Minibinder against a CopG-family ribbon-helix-helix protein, mutation by mutation

The target is a ribbon-helix-helix protein of the CopG family, from Pseudomonadaceae, and the chain used here may be one domain of it. Proteins of this family are typically DNA-binding regulators. The binder is an 80-residue minibinder.

Target sequence: MNESKEEVHGKGEKKQRKTGAIIIRVNDEERQVIDDKVAAAGYKSTSAYVRDYIAREKPKLKTEISPKTLEMQRELMALSSLLNSKADRSIMMSKVAALYKLAMGV

Starting binder sequence: SKEKEKEAIKKLREKNDEVKNELVKQINILIALAGKSKQGEQVKADLREIIGILEEVKEKEMEELKGEIIAEIKEAEAAQ

Predicted structure:
């Protein structure tokens, strides 16, 4: 009755003799990508694929955006917040002009 | 010299356009990241309004800098 019960699909997870688990939450698109790769690699178990893949991979550092671009983004978000707080238009004009001059490099 | 004035104004215009385009690009990236929540929609609206303010600032800065460059050149030429 209650397959929740054994939603067992998911339940094929009758725990074997592993001592721990790692839970990775994914959205539907991410799940499909993973399932496709598992099938293409010929693995019958997602867990086996993931363990094998991670054991071979060398971690990559995330790509950095330029410091100047990051500064622009932070300032633009600060301007958005200032506008949301109803800053006077002349204050907004002054702040945008300052950001503009920073970006001009003058 | 007049050629120096023209070249300076041209370079200023090019830089002005580049800066405006880059800022608008970054604003649009931030709009795309803001999401669909009520707060995210408010951020998008604020950022779009900032684009309008940026356009006005761009024009004011361009006019001001052109005027300064022209005035400097005229003053230097009159001193010669």
């Amino acid at each position: 009755m209650n397959e929740s019960k054994e939603e067992v699909h998911g339940k094929g997870e009758k725990k074997q003799r592993k001592t721990g688990a790692i839970i990775i939450r994914v959205n539907d698109e991410e799940r499909q990508v993973i399932d496709d790769k598992v099938a293409a690699a010929g693995y019958k178990s997602t867990s086996a694929y993931v363990r094998d893949y991670i054991a071979r991979e060398k971690p990559k550092l995330k790509t950095e955006i330029s410091p100047k671009t990051l500064e622009m983004q932070r300032e633009l978000m600060a301007l958005s917040s200032l506008l949301n707080s109803k800053a006077d238009r002349s204050i907004m004009m002054s702040k945008v002009a300052a950001l503009y001059k920073l970006a001009m490099g003058v | 010299s007049k050629e120096k004035e023209k070249e300076a104004i041209k370079k200023l215009r090019e830089k002005n356009d580049e800066v405006k385009n880059e800022l608008v690009k970054q604003i649009n990236i931030l709009i795309a990241l803001a999401g669909k929540s009520k707060q995210g929609e408010q951020v998008k609206a604020d950022l779009r309004e900032i684009i309008g303010i940026l356009e006005e600032v761009k024009e004011k800065e361009m006019e001001e800098l052109k005027g300064e460059i022209i005035a400097e050149i005229k003053e230097a030429e009159a001193a010669q």

All the structures here are computed, and so are the outcomes: each one reflects how a structure prediction model scores the interface, and no experiment has confirmed any of them.

In the starting model, two binder helices lie against a largely helical, largely greasy surface of the target. On the first helix, binder Leu30 sits among target Gln73, Leu76 and Met77, with binder Ile27 beside it on Leu76. Further along, binder Leu23 meets Met72, Leu99 and Tyr100, and binder Asn16 hydrogen-bonds to Tyr100. On the second helix, binder Asp46 lies by Ser80, Leu83 and Asn84, while Ile50, Ile53, Leu54 and Val57 cover a strip from Leu79 to Tyr100. Binder Glu56 forms a salt bridge with target Arg89.

1. The first mutant has alanine in place of Ile27, on the binder's first helix. Computed binding holds level, so the starting design remains the best design so far. Ile27 rests on target Leu76, and the much smaller alanine still reaches it. Nearby, binder Gln26 picks up Thr69 and Gln42 gains a hydrogen bond to Asn84, while Leu47 lets go of Ser80. Leu76 probably needs only a modest greasy contact from this position.

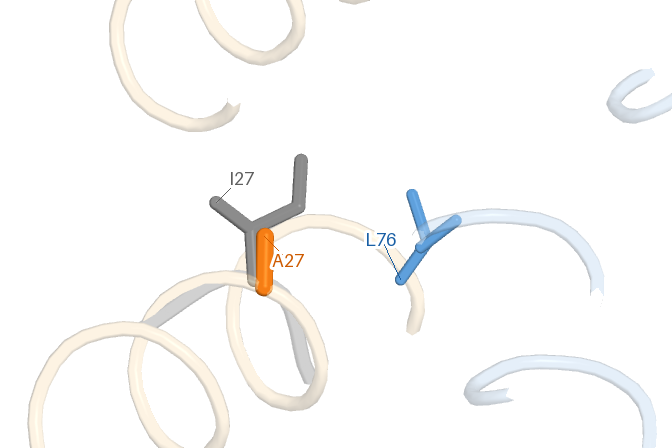
Alanine in place of Ile27, with the old side chain in gray, the new one in orange and the target's Leu76 in blue. Throughout, dashed lines are the polar contacts of just the one model drawn; some don't hold up in repeat predictions, and the text doesn't count them.

2. This mutant combines glycine in place of Ile27 with valine in place of Ile53, on the second helix. It ranks far worse than the best design so far, and neither mutation is kept. Glycine has no side chain to offer, and the contact with target Leu76 all but vanishes. Val53 still covers Met93 and Val96, as isoleucine did. Contacts from binder Glu49, Ile50 and Leu54 are also lost. Glycine tends to loosen a helix, which may contribute, but the pair was tried together and the blame can't be divided.

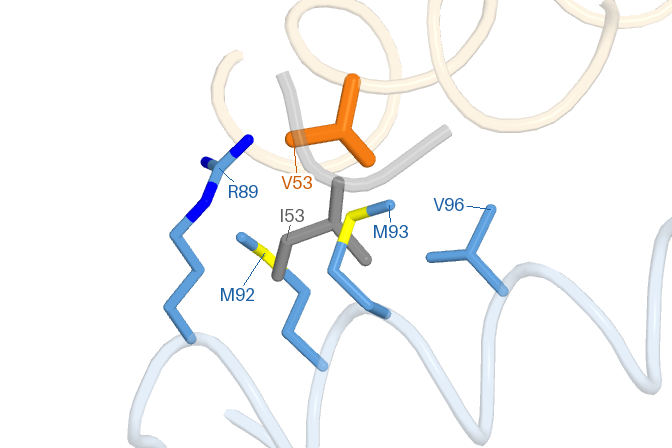
Valine in place of Ile53, near the target's Arg89, Met92, Met93 and Val96.

3. Here valine replaces Ile27 and arginine replaces Leu30, both on the first helix. The modelled interface deteriorates badly, and the best design so far stands. Val27 keeps its hold on target Leu76. Leu30 had been nestled among Gln73, Leu76 and Met77, whereas Arg30 touches only Met77. A likely reason is that a charged side chain suits this greasy spot poorly, though the double mutant doesn't isolate arginine's effect.

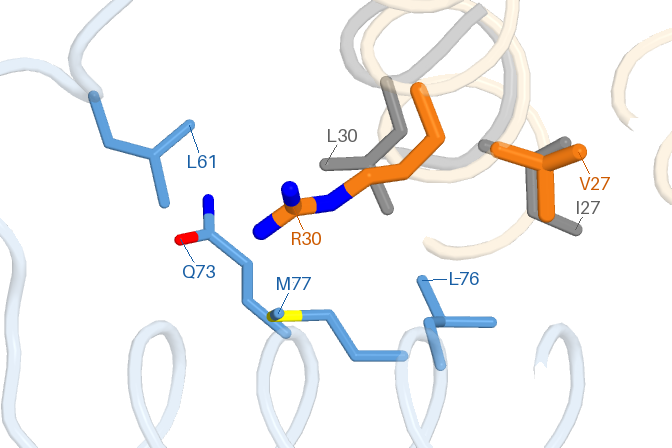
Arginine in place of Leu30 and valine in place of Ile27, near the target's Gln73, Leu76 and Met77.

4. Asparagine goes in for Asp46 and alanine for Glu59, both on the second helix. This mutant is predicted to bind more tightly than the starting design, so both mutations carry forward and it becomes the best design so far. Asp46 only lay against target Ser80, Leu83 and Asn84. Asn46 hydrogen-bonds to Ser80, including its backbone, and to Asn84, and still rests on Leu83. Residue 59 has no steady target contact before or after. The neutral amide probably suits this polar patch better than a negative charge, but the share owed to Ala59 is unknown.

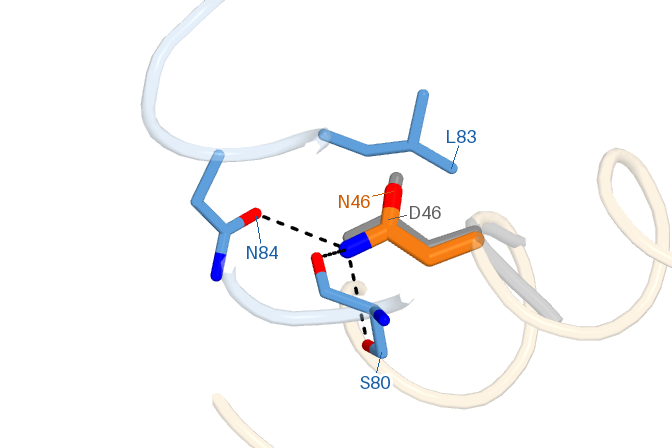
Asparagine in place of Asp46, near the target's Ser80, Leu83 and Asn84.

5. Phenylalanine takes the place of Lys58, on the second helix. In silico it performs about as well as the best design so far, which is left unchanged. Lysine already lies along target Tyr100, and phenylalanine does too. Binder Leu65 joins in on Tyr100, but Val19 and Leu54 drop away from it, as does the hydrogen bond from the backbone of binder Asn16. The aromatic ring seems to trade contacts on Tyr100 rather than add to them.

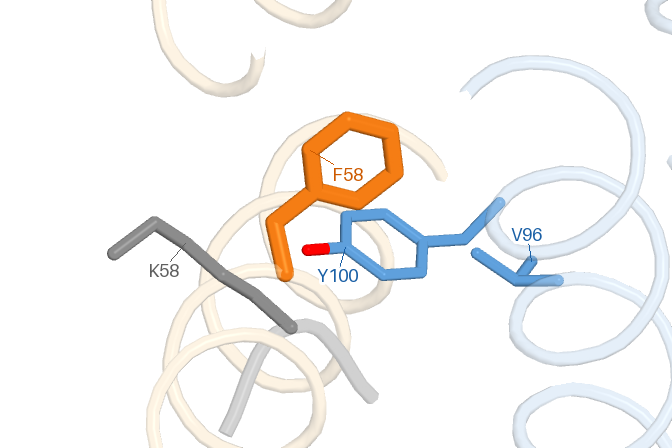
Phenylalanine in place of Lys58, near the target's Val96 and Tyr100.

6. This mutant carries arginine in place of Gln42 and methionine in place of Glu56. Its computed binding is essentially unchanged, and neither mutation is adopted. Gln42 hardly meets target Asn84, while Arg42 lies against it. Glu56 gives up its salt bridge with Arg89, but Met56 still covers both Arg89 and Met93. Greasy contact may make up for the lost charge pairing, or Arg42 may be compensating; the pair can't tell us which.

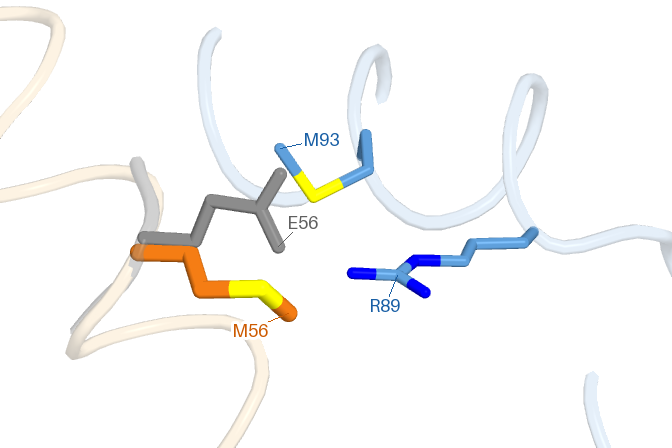
Methionine in place of Glu56, near the target's Arg89 and Met93.

7. Histidine replaces Leu54 and tyrosine replaces Val57, neighbours on the inward face of the second helix. The mutant is predicted to bind much more weakly, so the best design so far keeps its leucine and valine. His54 stays on target Val96 but loses Tyr100. Tyr57 holds every contact that valine had: Met93, Val96, Ala97 and Tyr100. The backbone hydrogen bond from binder Asn16 to Tyr100 also goes. A polar ring and a bulky one may both fit poorly in this greasy strip, but their effects aren't separated.

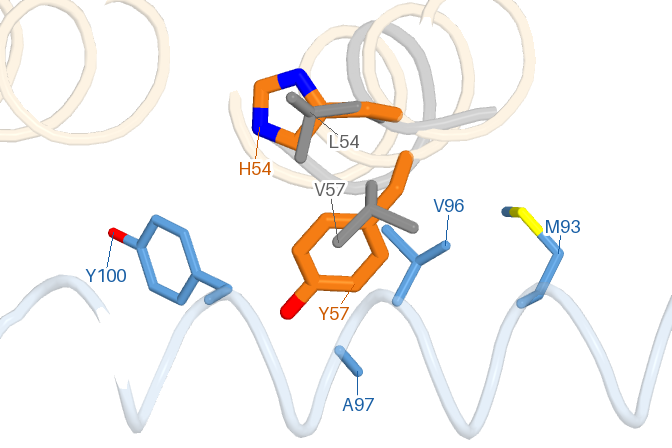
Tyrosine in place of Val57 and histidine in place of Leu54, near the target's Met93, Val96, Ala97 and Tyr100.

8. Alanine stands in for Gly52, on the second helix. It ranks level with the best design so far, which doesn't change. Neither residue does more than graze target Arg89. Binder Glu49 gains a salt bridge with Arg89 in this model, yet the ranking doesn't move. With so little contact at position 52, a single added methyl group would be expected to matter little.

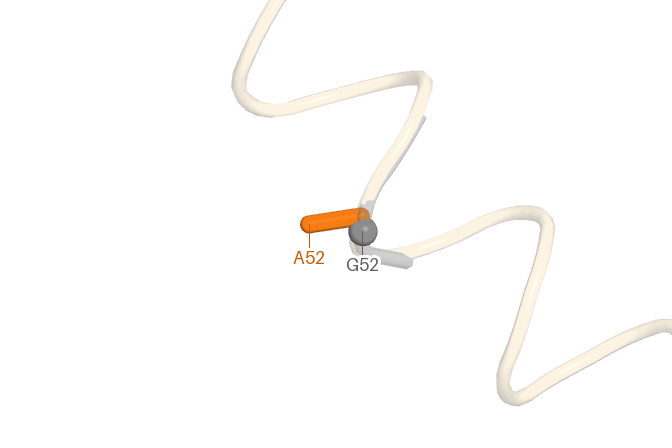
Alanine in place of Gly52, with no target residue close enough to be drawn.

9. Tyrosine goes in for Leu30, this time as a single mutation. It underperforms the best design so far in silico by a wide margin and is dropped. Tyr30 still touches target Gln73 and Leu76 but loses Met77. Around it, binder Glu22 and Gln26 come away from Met72, and Gln26 loses its hydrogen bond to Gln73. The larger ring, with its polar hydroxyl, probably fits less well here than leucine.

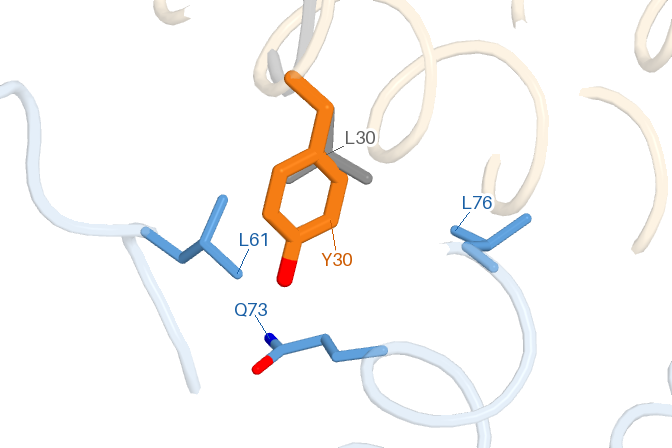
Tyrosine in place of Leu30, with the old binder laid onto the new pose, near the target's Gln73 and Leu76.

10. Methionine replaces Ile50, on the second helix. The mutant ranks worse, and isoleucine stays in the best design so far. Ile50 rests on target Leu79 and Leu83; Met50 keeps Leu79, gives up Leu83 and picks up Leu76 and Ser80. Binder Asn46 loses a hydrogen bond to Ser80. Both side chains are greasy, so polarity isn't the issue. The disturbed hydrogen bonding next door may be part of the cost, but the contacts don't settle it.

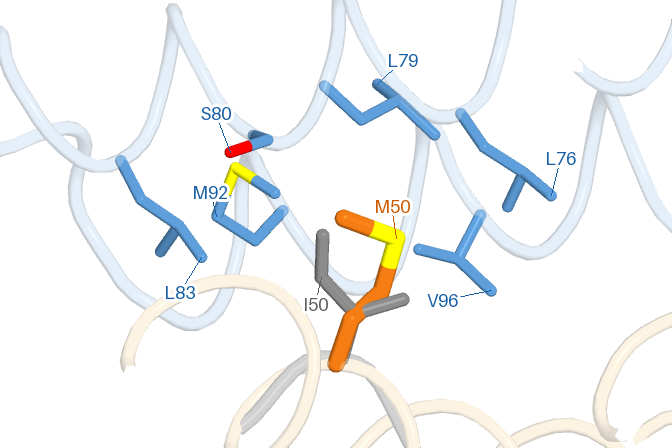
Methionine in place of Ile50, near the target's Leu76, Leu79, Ser80 and Leu83.

11. Asparagine takes over from Leu30, again as a single mutation. Computed binding goes down, and the best design so far is unaltered. Asn30 keeps target Met77 but lets go of Gln73 and Leu76. Binder Glu22 and Gln26 also leave Met72, and Val43 leaves Met77. Asparagine is polar and offers less greasy surface than leucine, a plausible reason for the drop beside Leu76 and Met77.

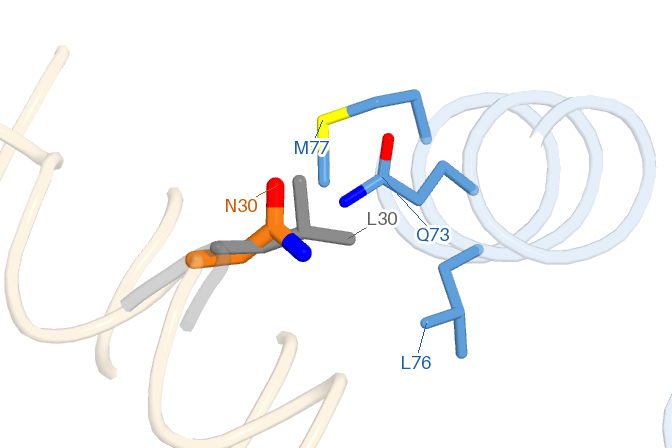
Asparagine in place of Leu30, near the target's Gln73, Leu76 and Met77.

12. Valine replaces Lys15 and leucine replaces Glu22, both on the first helix. The result is on a par with the best design so far, so neither is taken up. Lys15 had lain against target Met104, and Val15 has no steady contact. Leu22 stays on Met72, as glutamate did. Binder Leu23 gains Ala103, while Gln26 loses Met72 and Glu61 loses Lys101. The shorter valine probably can't reach Met104, but any effect of either mutation could be masked by the other.

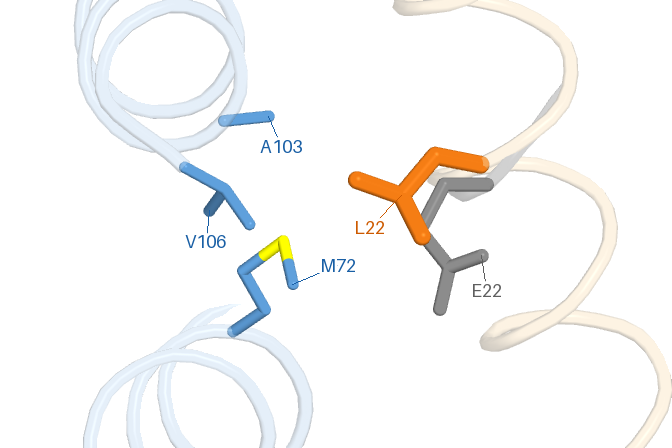
Leucine in place of Glu22, near the target's Met72, Ala103 and Val106.

13. Valine goes in for Asn46, the residue introduced along with Ala59. The modelled interface deteriorates sharply, and asparagine is retained. Val46 still lies against target Ser80, Leu83 and Asn84, but it can't make any of asparagine's side-chain hydrogen bonds to Ser80 and Asn84. Binder Glu49 and Ile50 also lose Leu83. Since valine keeps the touching surface, the missing hydrogen bonds are the likeliest reason for the fall.

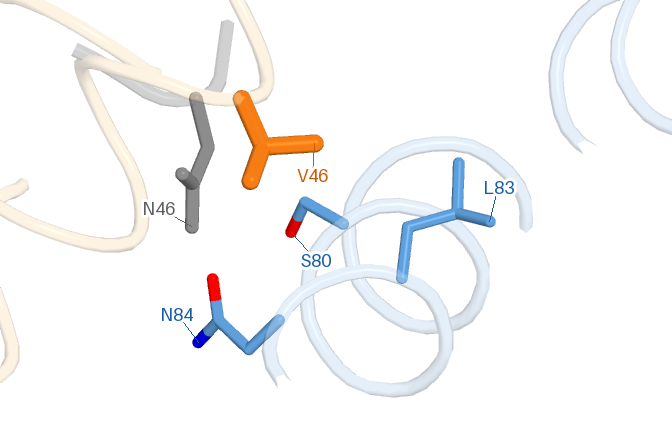
Valine in place of Asn46, near the target's Ser80, Leu83 and Asn84.

14. Asparagine replaces Leu30 and threonine replaces Val43, on facing parts of the two helices. The mutant is predicted to bind more weakly, and the best design so far stays put. Asn30 again keeps only target Met77, and Thr43 merely skims Met77 and Ser80 where valine had a firm contact. The backbone hydrogen bond from binder Asn16 to Tyr100 is lost too. Two more polar side chains probably serve greasy Met77 less well, though threonine's own effect isn't isolated.

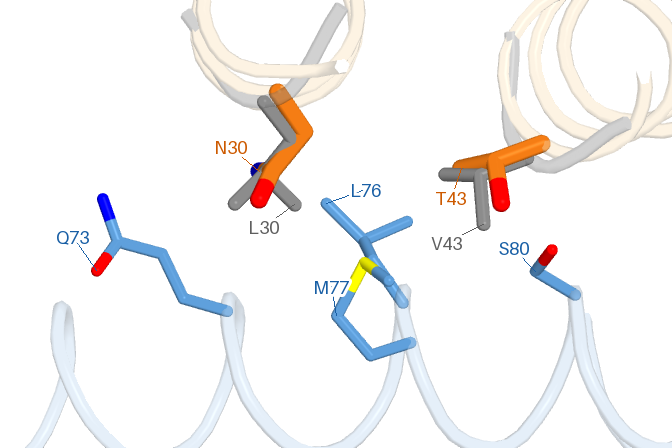
Asparagine in place of Leu30 and threonine in place of Val43, near the target's Gln73, Leu76, Met77 and Ser80.

15. Aspartate takes the place of Ile53, on the second helix. It neither outperforms nor underperforms the best design so far in silico, and isoleucine is kept. Ile53 covers target Met92, Met93 and Val96. Asp53 stays near Met93 and Val96, gives up Met92, and forms a salt bridge with Arg89. The new pairing of opposite charges may offset the greasy contact that is lost.

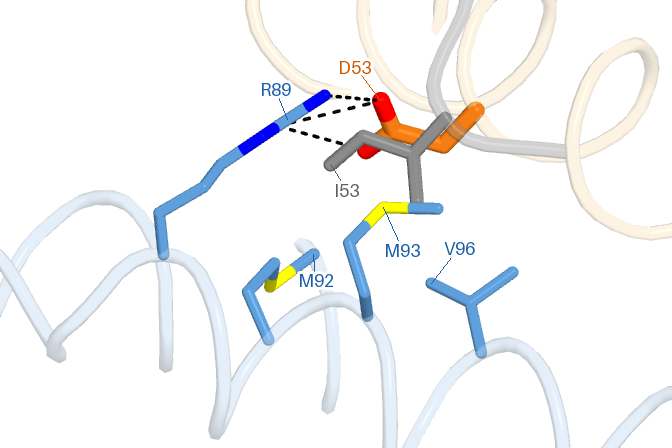
Aspartate in place of Ile53, near the target's Arg89, Met92, Met93 and Val96.

16. Phenylalanine replaces Leu23, on the first helix. The mutant ranks better, so it becomes the best design so far, with Asn46 and Ala59 still in place. Leu23 had touched target Met72 and Leu99. Phe23 holds both and adds Leu76, Tyr100 and Ala103, while the backbone of binder Lys20 gains a hydrogen bond to Tyr100. The larger aromatic side chain probably covers more of this greasy patch than leucine could.

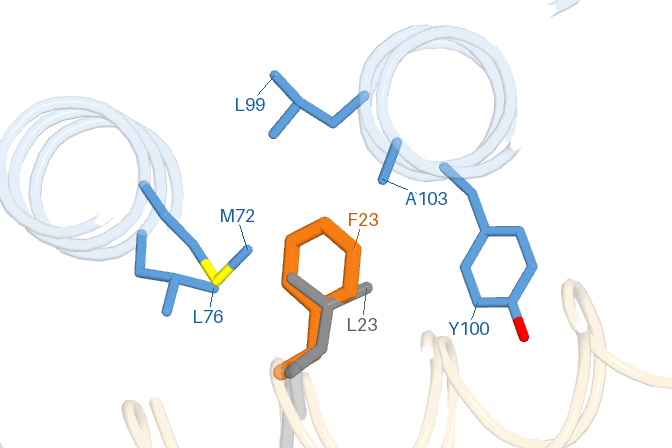
Phenylalanine in place of Leu23, near the target's Met72, Leu76, Leu99, Tyr100 and Ala103.

The overall best is therefore the starting design with Asn46, Ala59 and Phe23, and it ranks better than the start.

Final binder sequence: SKEKEKEAIKKLREKNDEVKNEFVKQINILIALAGKSKQGEQVKANLREIIGILEEVKAKEMEELKGEIIAEIKEAEAAQ

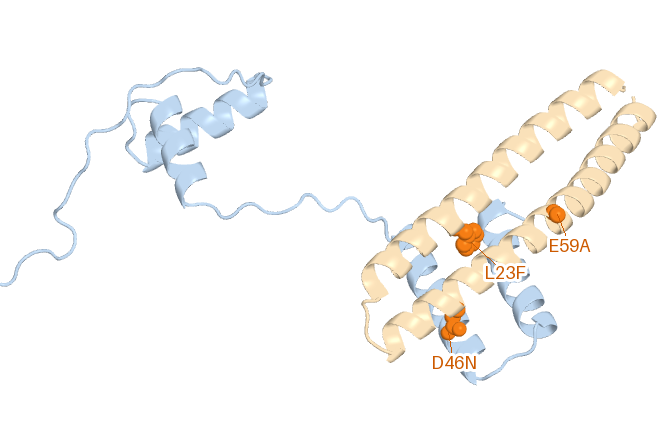
The whole final complex, with the target in pale blue, the binder in pale orange and the side chains that differ from the start as orange spheres.

What this target wants from a binder, as far as the predictions go, is a greasy two-helix face with well-placed polar contacts at its edge. On the first helix, they favor phenylalanine at position 23, spread over Met72, Leu76, Leu99, Tyr100 and Ala103. They favor leucine at position 30, by Gln73, Leu76 and Met77: tyrosine and asparagine each lose out alone, and the mutants pairing arginine or asparagine with a second mutation do too. Position 27 tolerates alanine; glycine there is best avoided, although it was only tried alongside Val53.

On the second helix, asparagine at position 46 is favored for its hydrogen bonds to Ser80 and Asn84. Valine is clearly worse there, while the gain over aspartate arrived together with Ala59. Isoleucine is preferred to methionine at position 50. Leucine at 54 and valine at 57 are the safer choices, since His54 and Tyr57 fared badly as a pair. Position 53 is more forgiving, accepting aspartate beside Arg89.

Positions 52 and 58 accept the single changes tried, and the paired changes at 42 and 56, and at 15 and 22, are neutral as pairs. The hydrogen bonds from binder Asn16 to Tyr100 and the salt bridges from binder Glu61 and Glu64 to Lys101 look useful in the final model, but no mutant changes those residues. Finally, an extra contact is no guarantee: the salt bridge gained alongside Ala52 leaves the predicted ranking where it was.